# Mutating a minibinder against a DUF6756 family protein

The target was a DUF6756 family protein from a Pelagibius species.

Target sequence: MNTDLLANLRATVETLPAVKELESAKAQALVDNIAQKYVRDRGCIWWWENLAVAARTIDYGDSGAFGTIVKLTGPNPVVSLIVSDDEPEPWPVFKGPLSDVLHVVGEQWFFEYLLVDETENWCIFDTHHNRLVIAGDL

Starting binder: MKKLTEKEILLAYRIRKNFRQLRGKGLSPEEMYEFFKEVPGLDTSDVSKEEFVKLFNKLMEDPEKLSVEEIEKLKKFGEATPKVIKIVEAR

Backbone model:
Amino acid sequence: MNTDLLANLRATVETLPAVKELESAKAQALVDNIAQKYVRDRGCIWWWENLAVAARTIDYGDSGAFGTIVKLTGPNPVVSLIVSDDEPEPWPVFKGPLSDVLHVVGEQWFFEYLLVDETENWCIFDTHHNRLVIAGDL
Amino acid sequence: MKKLTEKEILLAYRIRKNFRQLRGKGLSPEEMYEFFKEVPGLDTSDVSKEEFVKLFNKLMEDPEKLSVEEIEKLKKFGEATPKVIKIVEAR
């Protein structure tokens, strides 16, 4: 786990009262559910290359991910941010309104992450290739 | 031919992704360099504007063709991207 990234994310989250870091067991349960539902080969570093379901890809080029994400989700749902960061599991998870979660992400230079619907009906992977990979009902 | 490690390749792609975001704000690589000089605590003295622009163009063409040394020169600029975005948005 990238300890500098995690410390920085936690510092930002402390300024955002609506965002909470999930305790480890709950974070792991969420990640397990997503893997079970969407992922073919969980042992891979990049789950977005190994989905068990049909996925949509959107190339956002130079425009950045956040505008495209907001267009996909509509106004400000509660989401879980899973910080994969090109690392093997376990991954930290932060939960809150999309706008606050994107603020947490935007304070750092890019790291790989996925956003998960509060009811686990969809997930969005942001990738180091300037594209989103979307699985589920979105 | 010496190949980059997987981690070095990923770092190059991360740097490019951040620079593409700055380009999406309408900045040329020359303008990016001038904004990087405004970031508190960022030492730009080891990479001239001319060298930055050359490395930027090489990175945009193919991140995997950079040397480890070239990637390391660019890393701090990639890391500073969120601060440059804030400076640009404040204007």
């Amino acid at each position: 786990m990238n300890t500098d990234l995690l410390a920085n994310l936690r510092a930002t989250v402390e300024t955002l009262p609506a965002v909470k870091e999930l305790e480890s067991a709950k974070a792991q349960a969420l990640v397990d559910n997503i893997a079970q539902k969407y992922v073919r080969d969980r042992g891979c570093i990049w789950w977005w290359e190994n989905l068990a379901v049909a996925a949509r890809t959107i190339d956002y080029g130079d425009s950045g991910a956040f505008g495209t994400i907001v267009k996909l989700t509509g106004p400000n749902p509660v989401v879980s941010l899973i910080v994969s960061d090109d690392e093997p599991e376990p991954w930290p998870v932060f939960k809150g309104p999309l706008s606050d979660v994107l603020h947490v992400v935007g304070e750092q230079w890019f790291f790989e992450y996925l956003l998960v619907d509060e009811t686990e009906n969809w997930c969005i992977f942001d990738t180091h290739h300037n594209r989103l990979v979307i699985a589920g009902d979105l | 031919m010496k190949k980059l490690t997987e981690k070095e390749i990923l770092l190059a792609y991360r740097i490019r992704k951040n620079f593409r975001q700055l380009r999406g704000k309408g900045l040329s690589p020359e303008e990016m360099y001038e904004f990087f000089k405004e970031v508190p605590g960022l030492d730009t003295s080891d990479v001239s504007k001319e060298e930055f622009v050359k490395l930027f163009n090489k990175l945009m063409e193919d991140p995997e063709k950079l040397s480890v040394e070239e990637i390391e020169k660019l890393k701090k600029f990639g890391e500073a991207t969120p601060k440059v975005i804030k400076i640009v948005e404040a204007r």

Every structure and outcome here was predicted, and none was measured.

## E79→D

E79→D came out far behind the starting design in the prediction. On binder helix 4, E79 had rested against the target's W109, and the variant could not be placed reliably on the target. Aspartate keeps the charge but is one carbon shorter, so reach may have mattered.

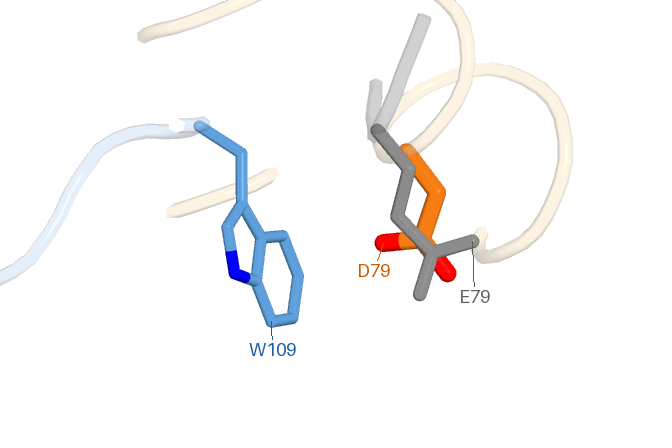
E79→D beside target W109, with the old side chain gray, the new one orange and target residues blue. Throughout, dashed lines are the polar contacts of just the one model drawn; some don't hold up in repeat predictions, and the text doesn't count them.

## E6→Q

E6→Q left predicted binding about the same. On binder helix 1, E6 had no lasting contact, and glutamine only grazed the target's I45 and W46. Only variants that came out ahead were carried forward, so the starting design remained the running best.

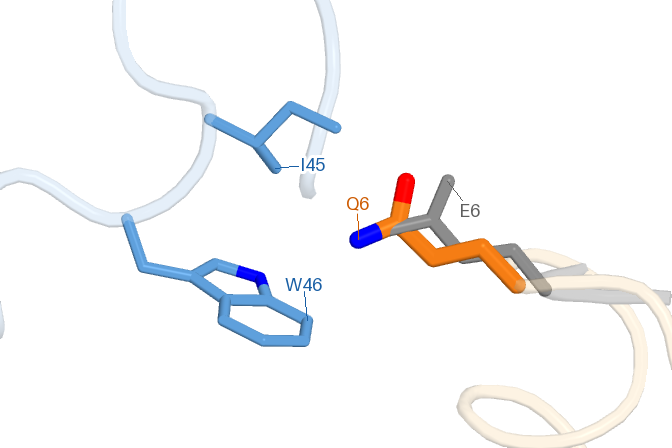
E6→Q with target I45 and W46.

## R14→L/E79→D

R14→L/E79→D was predicted to impair binding severely. R14, on binder helix 1, had lain against target W109 and F110 and hydrogen-bonded to the F110 backbone, which a leucine side chain cannot do. No dependable complex emerged, but E79→D had done that alone, leaving the leucine's effect unknown.

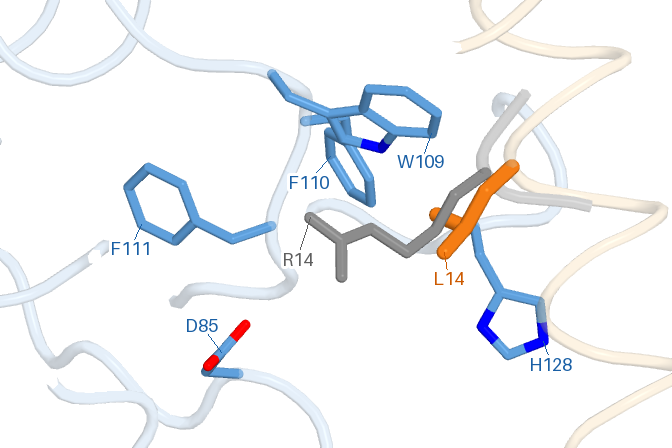
R14→L with target D85, W109, F110, F111 and H128.

## N18→T

N18→T made little difference to the prediction. The binder's N18 had touched target W109 and hydrogen-bonded to the F110 backbone, whereas threonine only brushed both residues. That bond therefore seemed dispensable in this design.

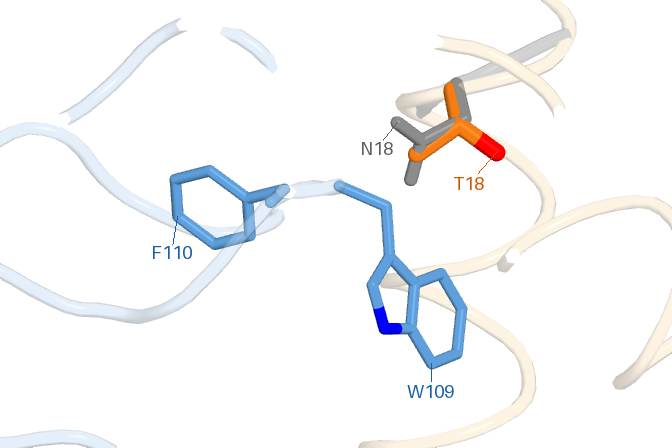
N18→T next to target W109 and F110.

## Q21→N/E79→K

Q21→N/E79→K came out level with the running best in the prediction. Binder position 21 stayed at the fringe, near target D62, while lysine at 79 lay against target W109 as glutamate had. Tolerance of the reversed charge suggested that length counted for more at 79.

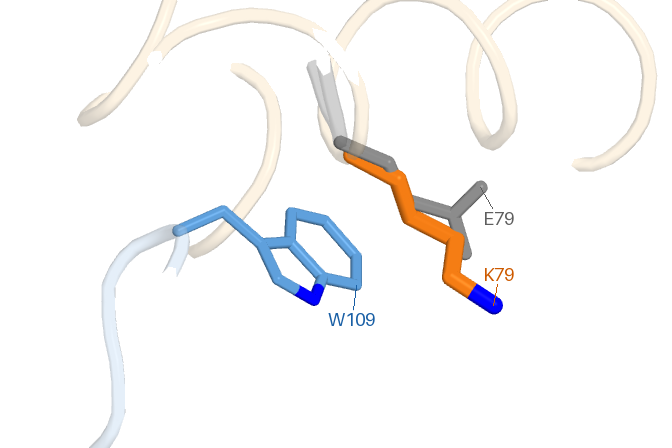
E79→K beside target W109.

## L10→K/E79→Q

L10→K/E79→Q was predicted to improve binding and became the running best. On binder helix 1, lysine kept the leucine's contacts with target W46, D86 and H128 and added salt bridges to D86 and E112. Binder Q79 stayed against target W109, and binder R20 gained a hydrogen bond to target N130.

Lysine's greasy stem and charged tip plausibly suited this aromatic and acidic patch, though neither mutation was tried alone.

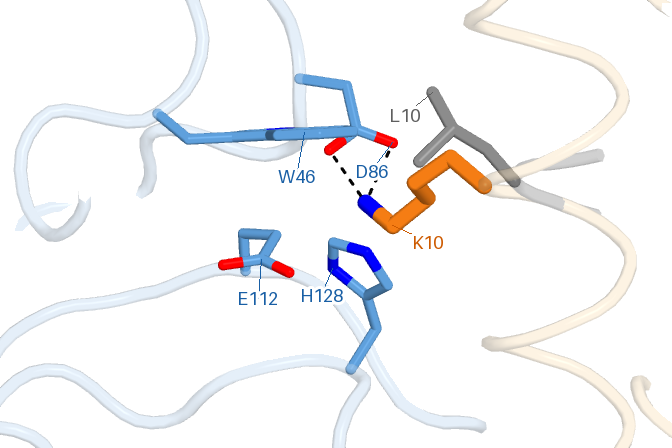
L10→K among target W46, D86, E112 and H128.

## G78→T

With G78→T, the design fell behind in the prediction. Threonine on binder helix 4 pressed against target W109, which glycine had scarcely reached, and binder R14 gained a salt bridge to target D85 and contact with F111. These gains did not explain the setback.

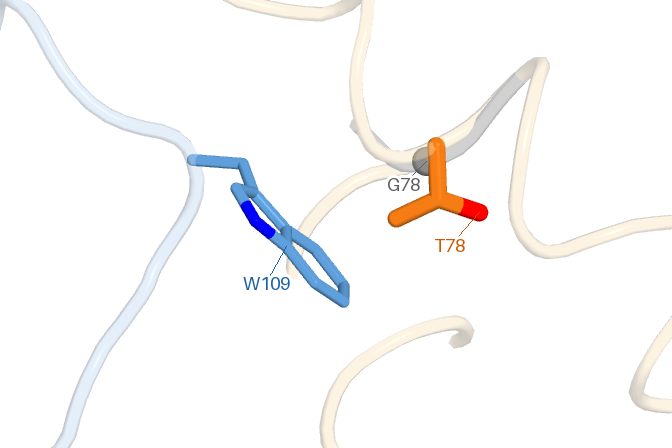
G78→T next to target W109.

## Q79→M

Q79→M left predicted binding essentially unchanged, so glutamine stayed. Both side chains leaned on the target's W109, consistent with that ring accepting a long neighbour whether polar or not.

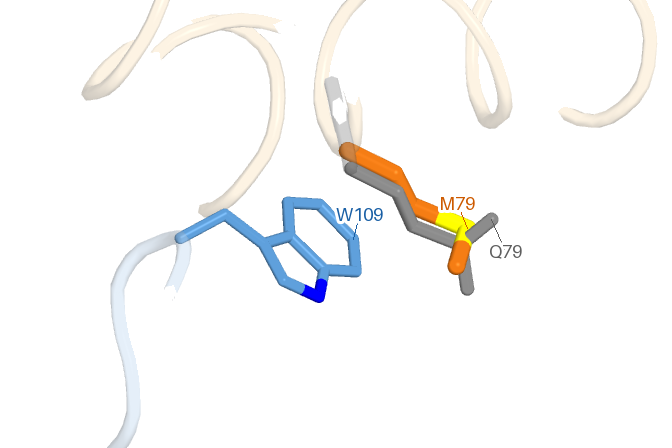
Q79→M with target W109.

## K17→R/R20→K

K17→R/R20→K, both on binder helix 1, came out ahead in the prediction and became the running best. Arginine at 17 kept the hydrogen bond to target Y60 and the contacts with F110, H128 and N130, but lost the D126 salt bridge and the bond to the T127 backbone. Lysine at 20 gave up a salt bridge to target D62 and a hydrogen bond to N130, and merely skimmed H128, H129 and N130.

The binder also settled differently, bringing its E6, I9 and K10 against target I45, while K10 left target E112 and H128 and lost its salt bridge to D86. The new seating may have outweighed the lost bonds, but the two mutations' effects could not be separated.

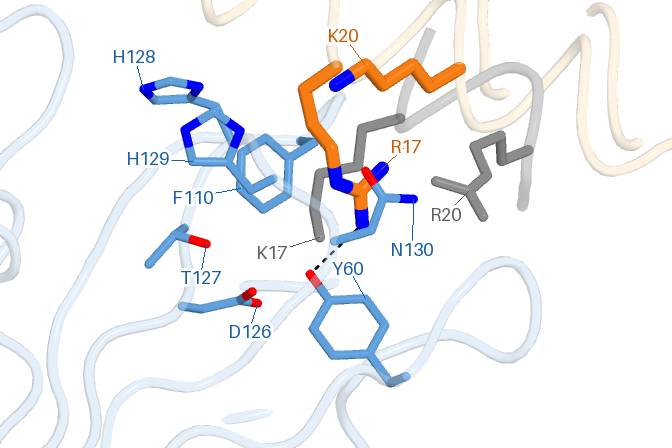
K17→R/R20→K with target Y60, F110 and D126 through N130.

## R14→E/R16→Y

The prediction put R14→E/R16→Y far behind the running best. Binder R14 had lain along target W109, F110 and F111, bonding to the backbone of the first two, while binder R16 had only grazed target H128 and H129. The variant had no reliable placement. Glutamate cannot donate those hydrogen bonds and may have been repelled by nearby target aspartates, though the tyrosine could also have contributed.

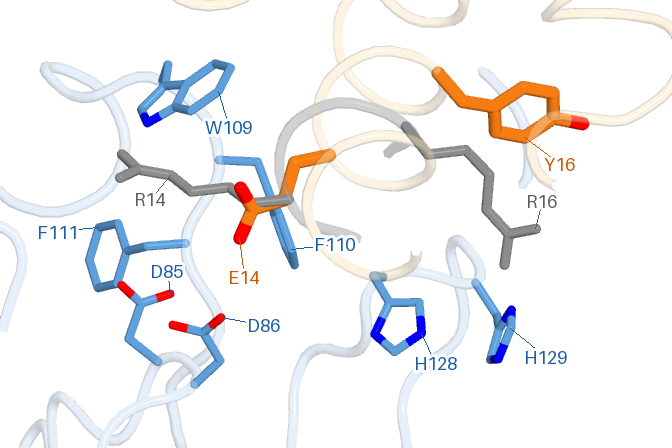
R14→E/R16→Y with target D85, D86, W109 through F111, H128 and H129.

## R14→I/G78→I

R14→I/G78→I was predicted to impair binding greatly. Both isoleucines touched target W109, but position 14 lost its backbone hydrogen bonds and its contact with target F111. The binder moved, taking its I9 and K10 off target I45. The missing bonds, added bulk at 78 or both could have been responsible.

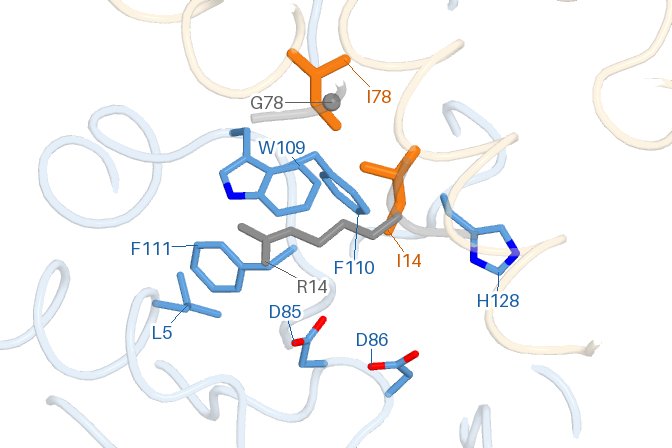
R14→I/G78→I with target L5, D85, D86, W109 through F111 and H128.

## L11→R/K20→T

L11→R/K20→T brought a large predicted loss. Binder position 11 gave up its light touch on target W109, while threonine at 20 turned a marginal contact into a hydrogen bond with target N130. Losses elsewhere perhaps mattered more: binder I9, K10 and Y13 parted from target I45, the S84 backbone and W46, respectively.

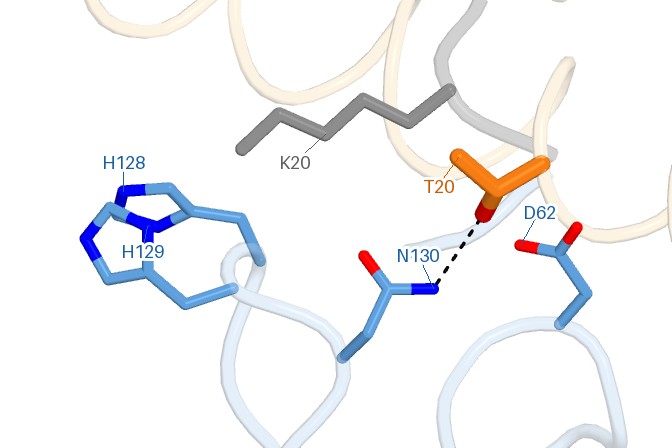
K20→T near target D62, H128, H129 and N130.

## R14→H/G78→A

R14→H/G78→A came out behind in the prediction. Histidine kept the bond to the target's F110 backbone and added one to D86, but lost arginine's hold on W109 and F111. Alanine sat against target W109, while binder I9 and K10 left target I45. Histidine appeared to replace arginine only in part.

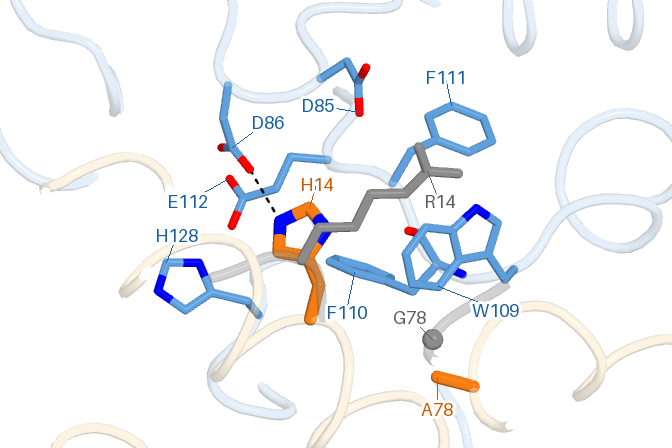
R14→H/G78→A with target D85, D86, W109 through E112 and H128.

## G78→A

Alone, G78→A was predicted to bind about as well as the running best and was not kept. Alanine met target W109 more fully than glycine had, while binder I15 lost contact with that ring. This pointed to histidine as the source of the previous variant's loss.

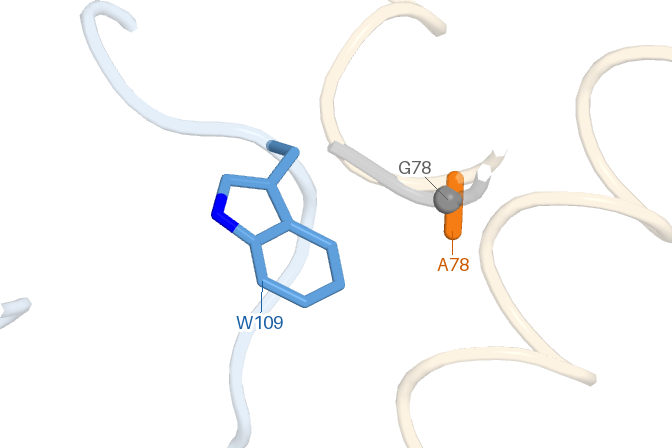
G78→A beside target W109.

## E6→F

E6→F fell far behind in the prediction. Phenylalanine kept glutamate's contact with target I45 and added W46, but binder I9 and K10 came off I45, and K10 lost its bond to the target's S84 backbone. The ring may have displaced its neighbours on helix 1.

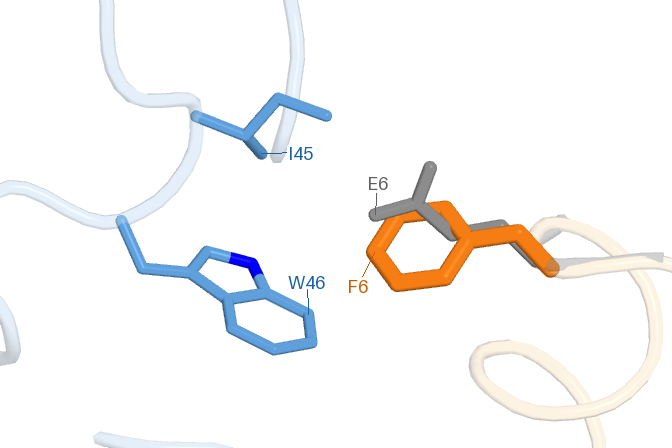
E6→F with target I45 and W46, the old binder overlaid on the new pose.

## I9→M/R14→Y

With I9→M/R14→Y, predicted binding was sharply impaired. Methionine lost isoleucine's contact with target I45. Tyrosine lay against target F110, F111, E112 and H128, bonding to the backbone of E112 instead of W109 and F110. Either loss could have outweighed the new contacts.

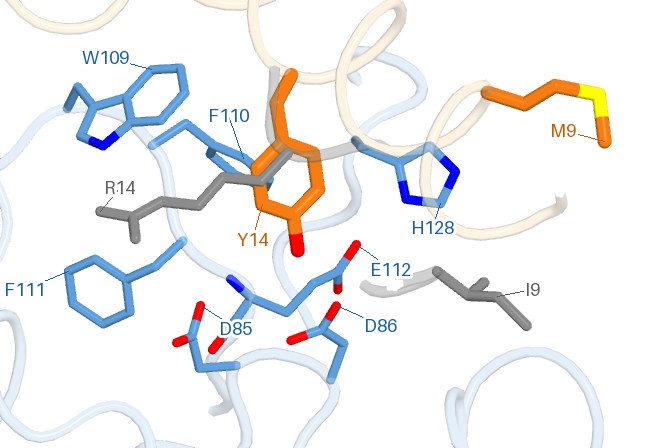
I9→M/R14→Y with target D85, D86, W109 through E112 and H128.

## L11→E/R17→K

L11→E/R17→K was predicted to impair binding. Glutamate lost leucine's slight contact with target W109, while lysine recovered its links to target D126 and the T127 backbone. The binder repositioned, and its E6, I9 and K10 left target I45. This hinted that binder R17 favored the seating against I45, although the glutamate confounded the comparison.

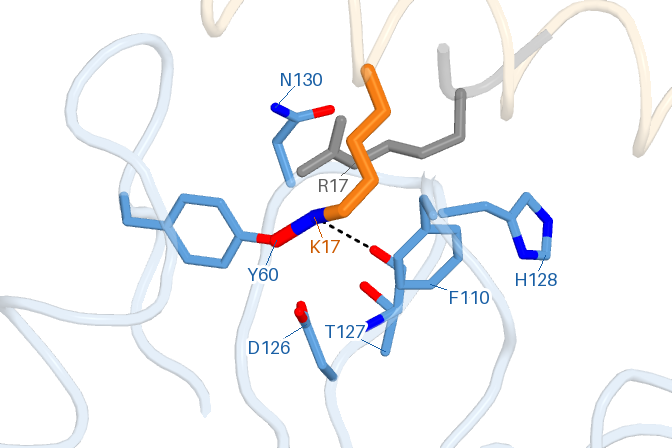
R17→K with target Y60, F110, D126, T127, H128 and N130.

## R14→P

R14→P came out far behind in the prediction. Of arginine's partners, proline touched only target W109, and the backbone hydrogen bonds were gone. Proline also tends to disrupt helices, which may have added to the cost.

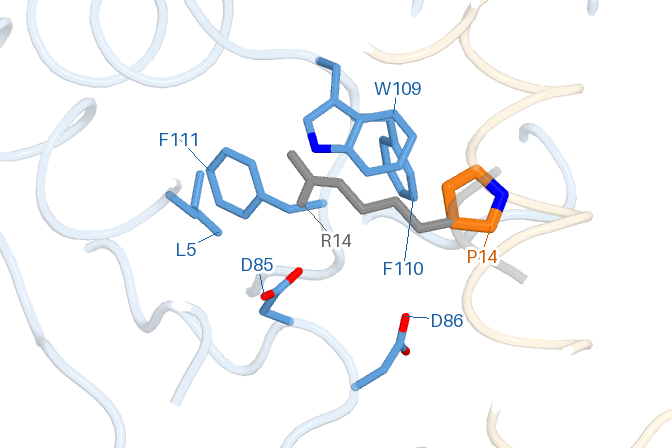
R14→P with target L5, D85, D86 and W109 through F111.

## M60→A

M60→A was predicted to improve binding and became the running best. Neither residue at this position on binder helix 3 made lasting contact with the target. Elsewhere, binder E6 reached target P88, binder K7 formed a salt bridge with target E87, and binder K10 met target D86. The effect was presumably indirect, and the contacts did not reveal how it arose.

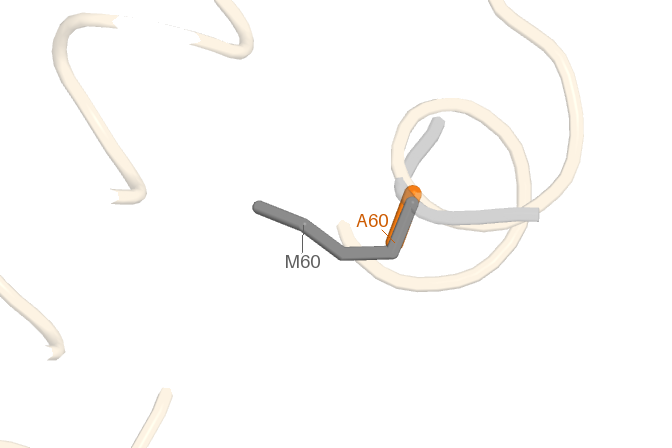
M60→A, with no target residue near enough to draw.

## L10→K/K17→R/R20→K/M60→A/E79→Q

The best design overall combined these mutations. It came out far ahead of the start in the prediction, with a confidently modelled interface.

Final binder: MKKLTEKEIKLAYRIRRNFKQLRGKGLSPEEMYEFFKEVPGLDTSDVSKEEFVKLFNKLAEDPEKLSVEEIEKLKKFGQATPKVIKIVEAR

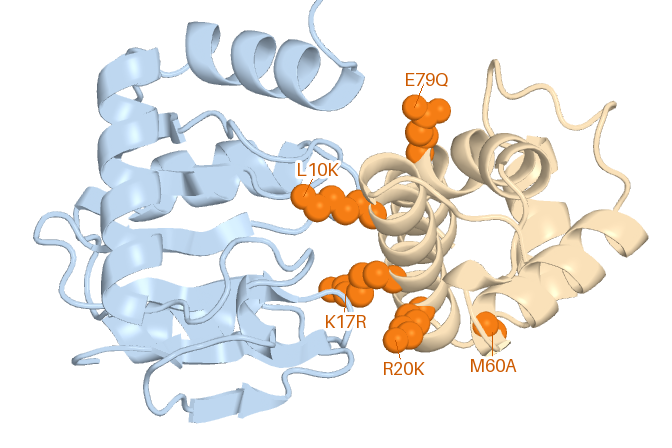
The final complex, with the target pale blue, the binder pale orange and the mutated side chains as orange spheres.

## What the predictions favored

Binder helix 1 carried most of the interface. At its position 14, the predictions favored arginine, which finally lay along target W109, F110 and F111, bonded to the backbone there and paired with D86. Every variant replacing it fell behind, though only proline was tried alone.

The favored binder also had lysine at 10, against target I45, W46 and the acidic loop from S84 to E87, and arginine at 17, bonded to target Y60, accompanied by lysine at 20. All arrived in paired mutations, so their individual worth remained uncertain. Binder Y13, never varied, rested on target W46 and H128.

Around target W109, the predictions favored a long side chain at binder position 79, with charge seemingly secondary, and glycine or alanine at 78. They argued against aspartate at 79, branched residues at 78 and phenylalanine at 6. Once binder I9 had settled on target I45, every variant that lost this contact fell behind, even when it gained others, so a mutation was best judged by its effect on the whole helix.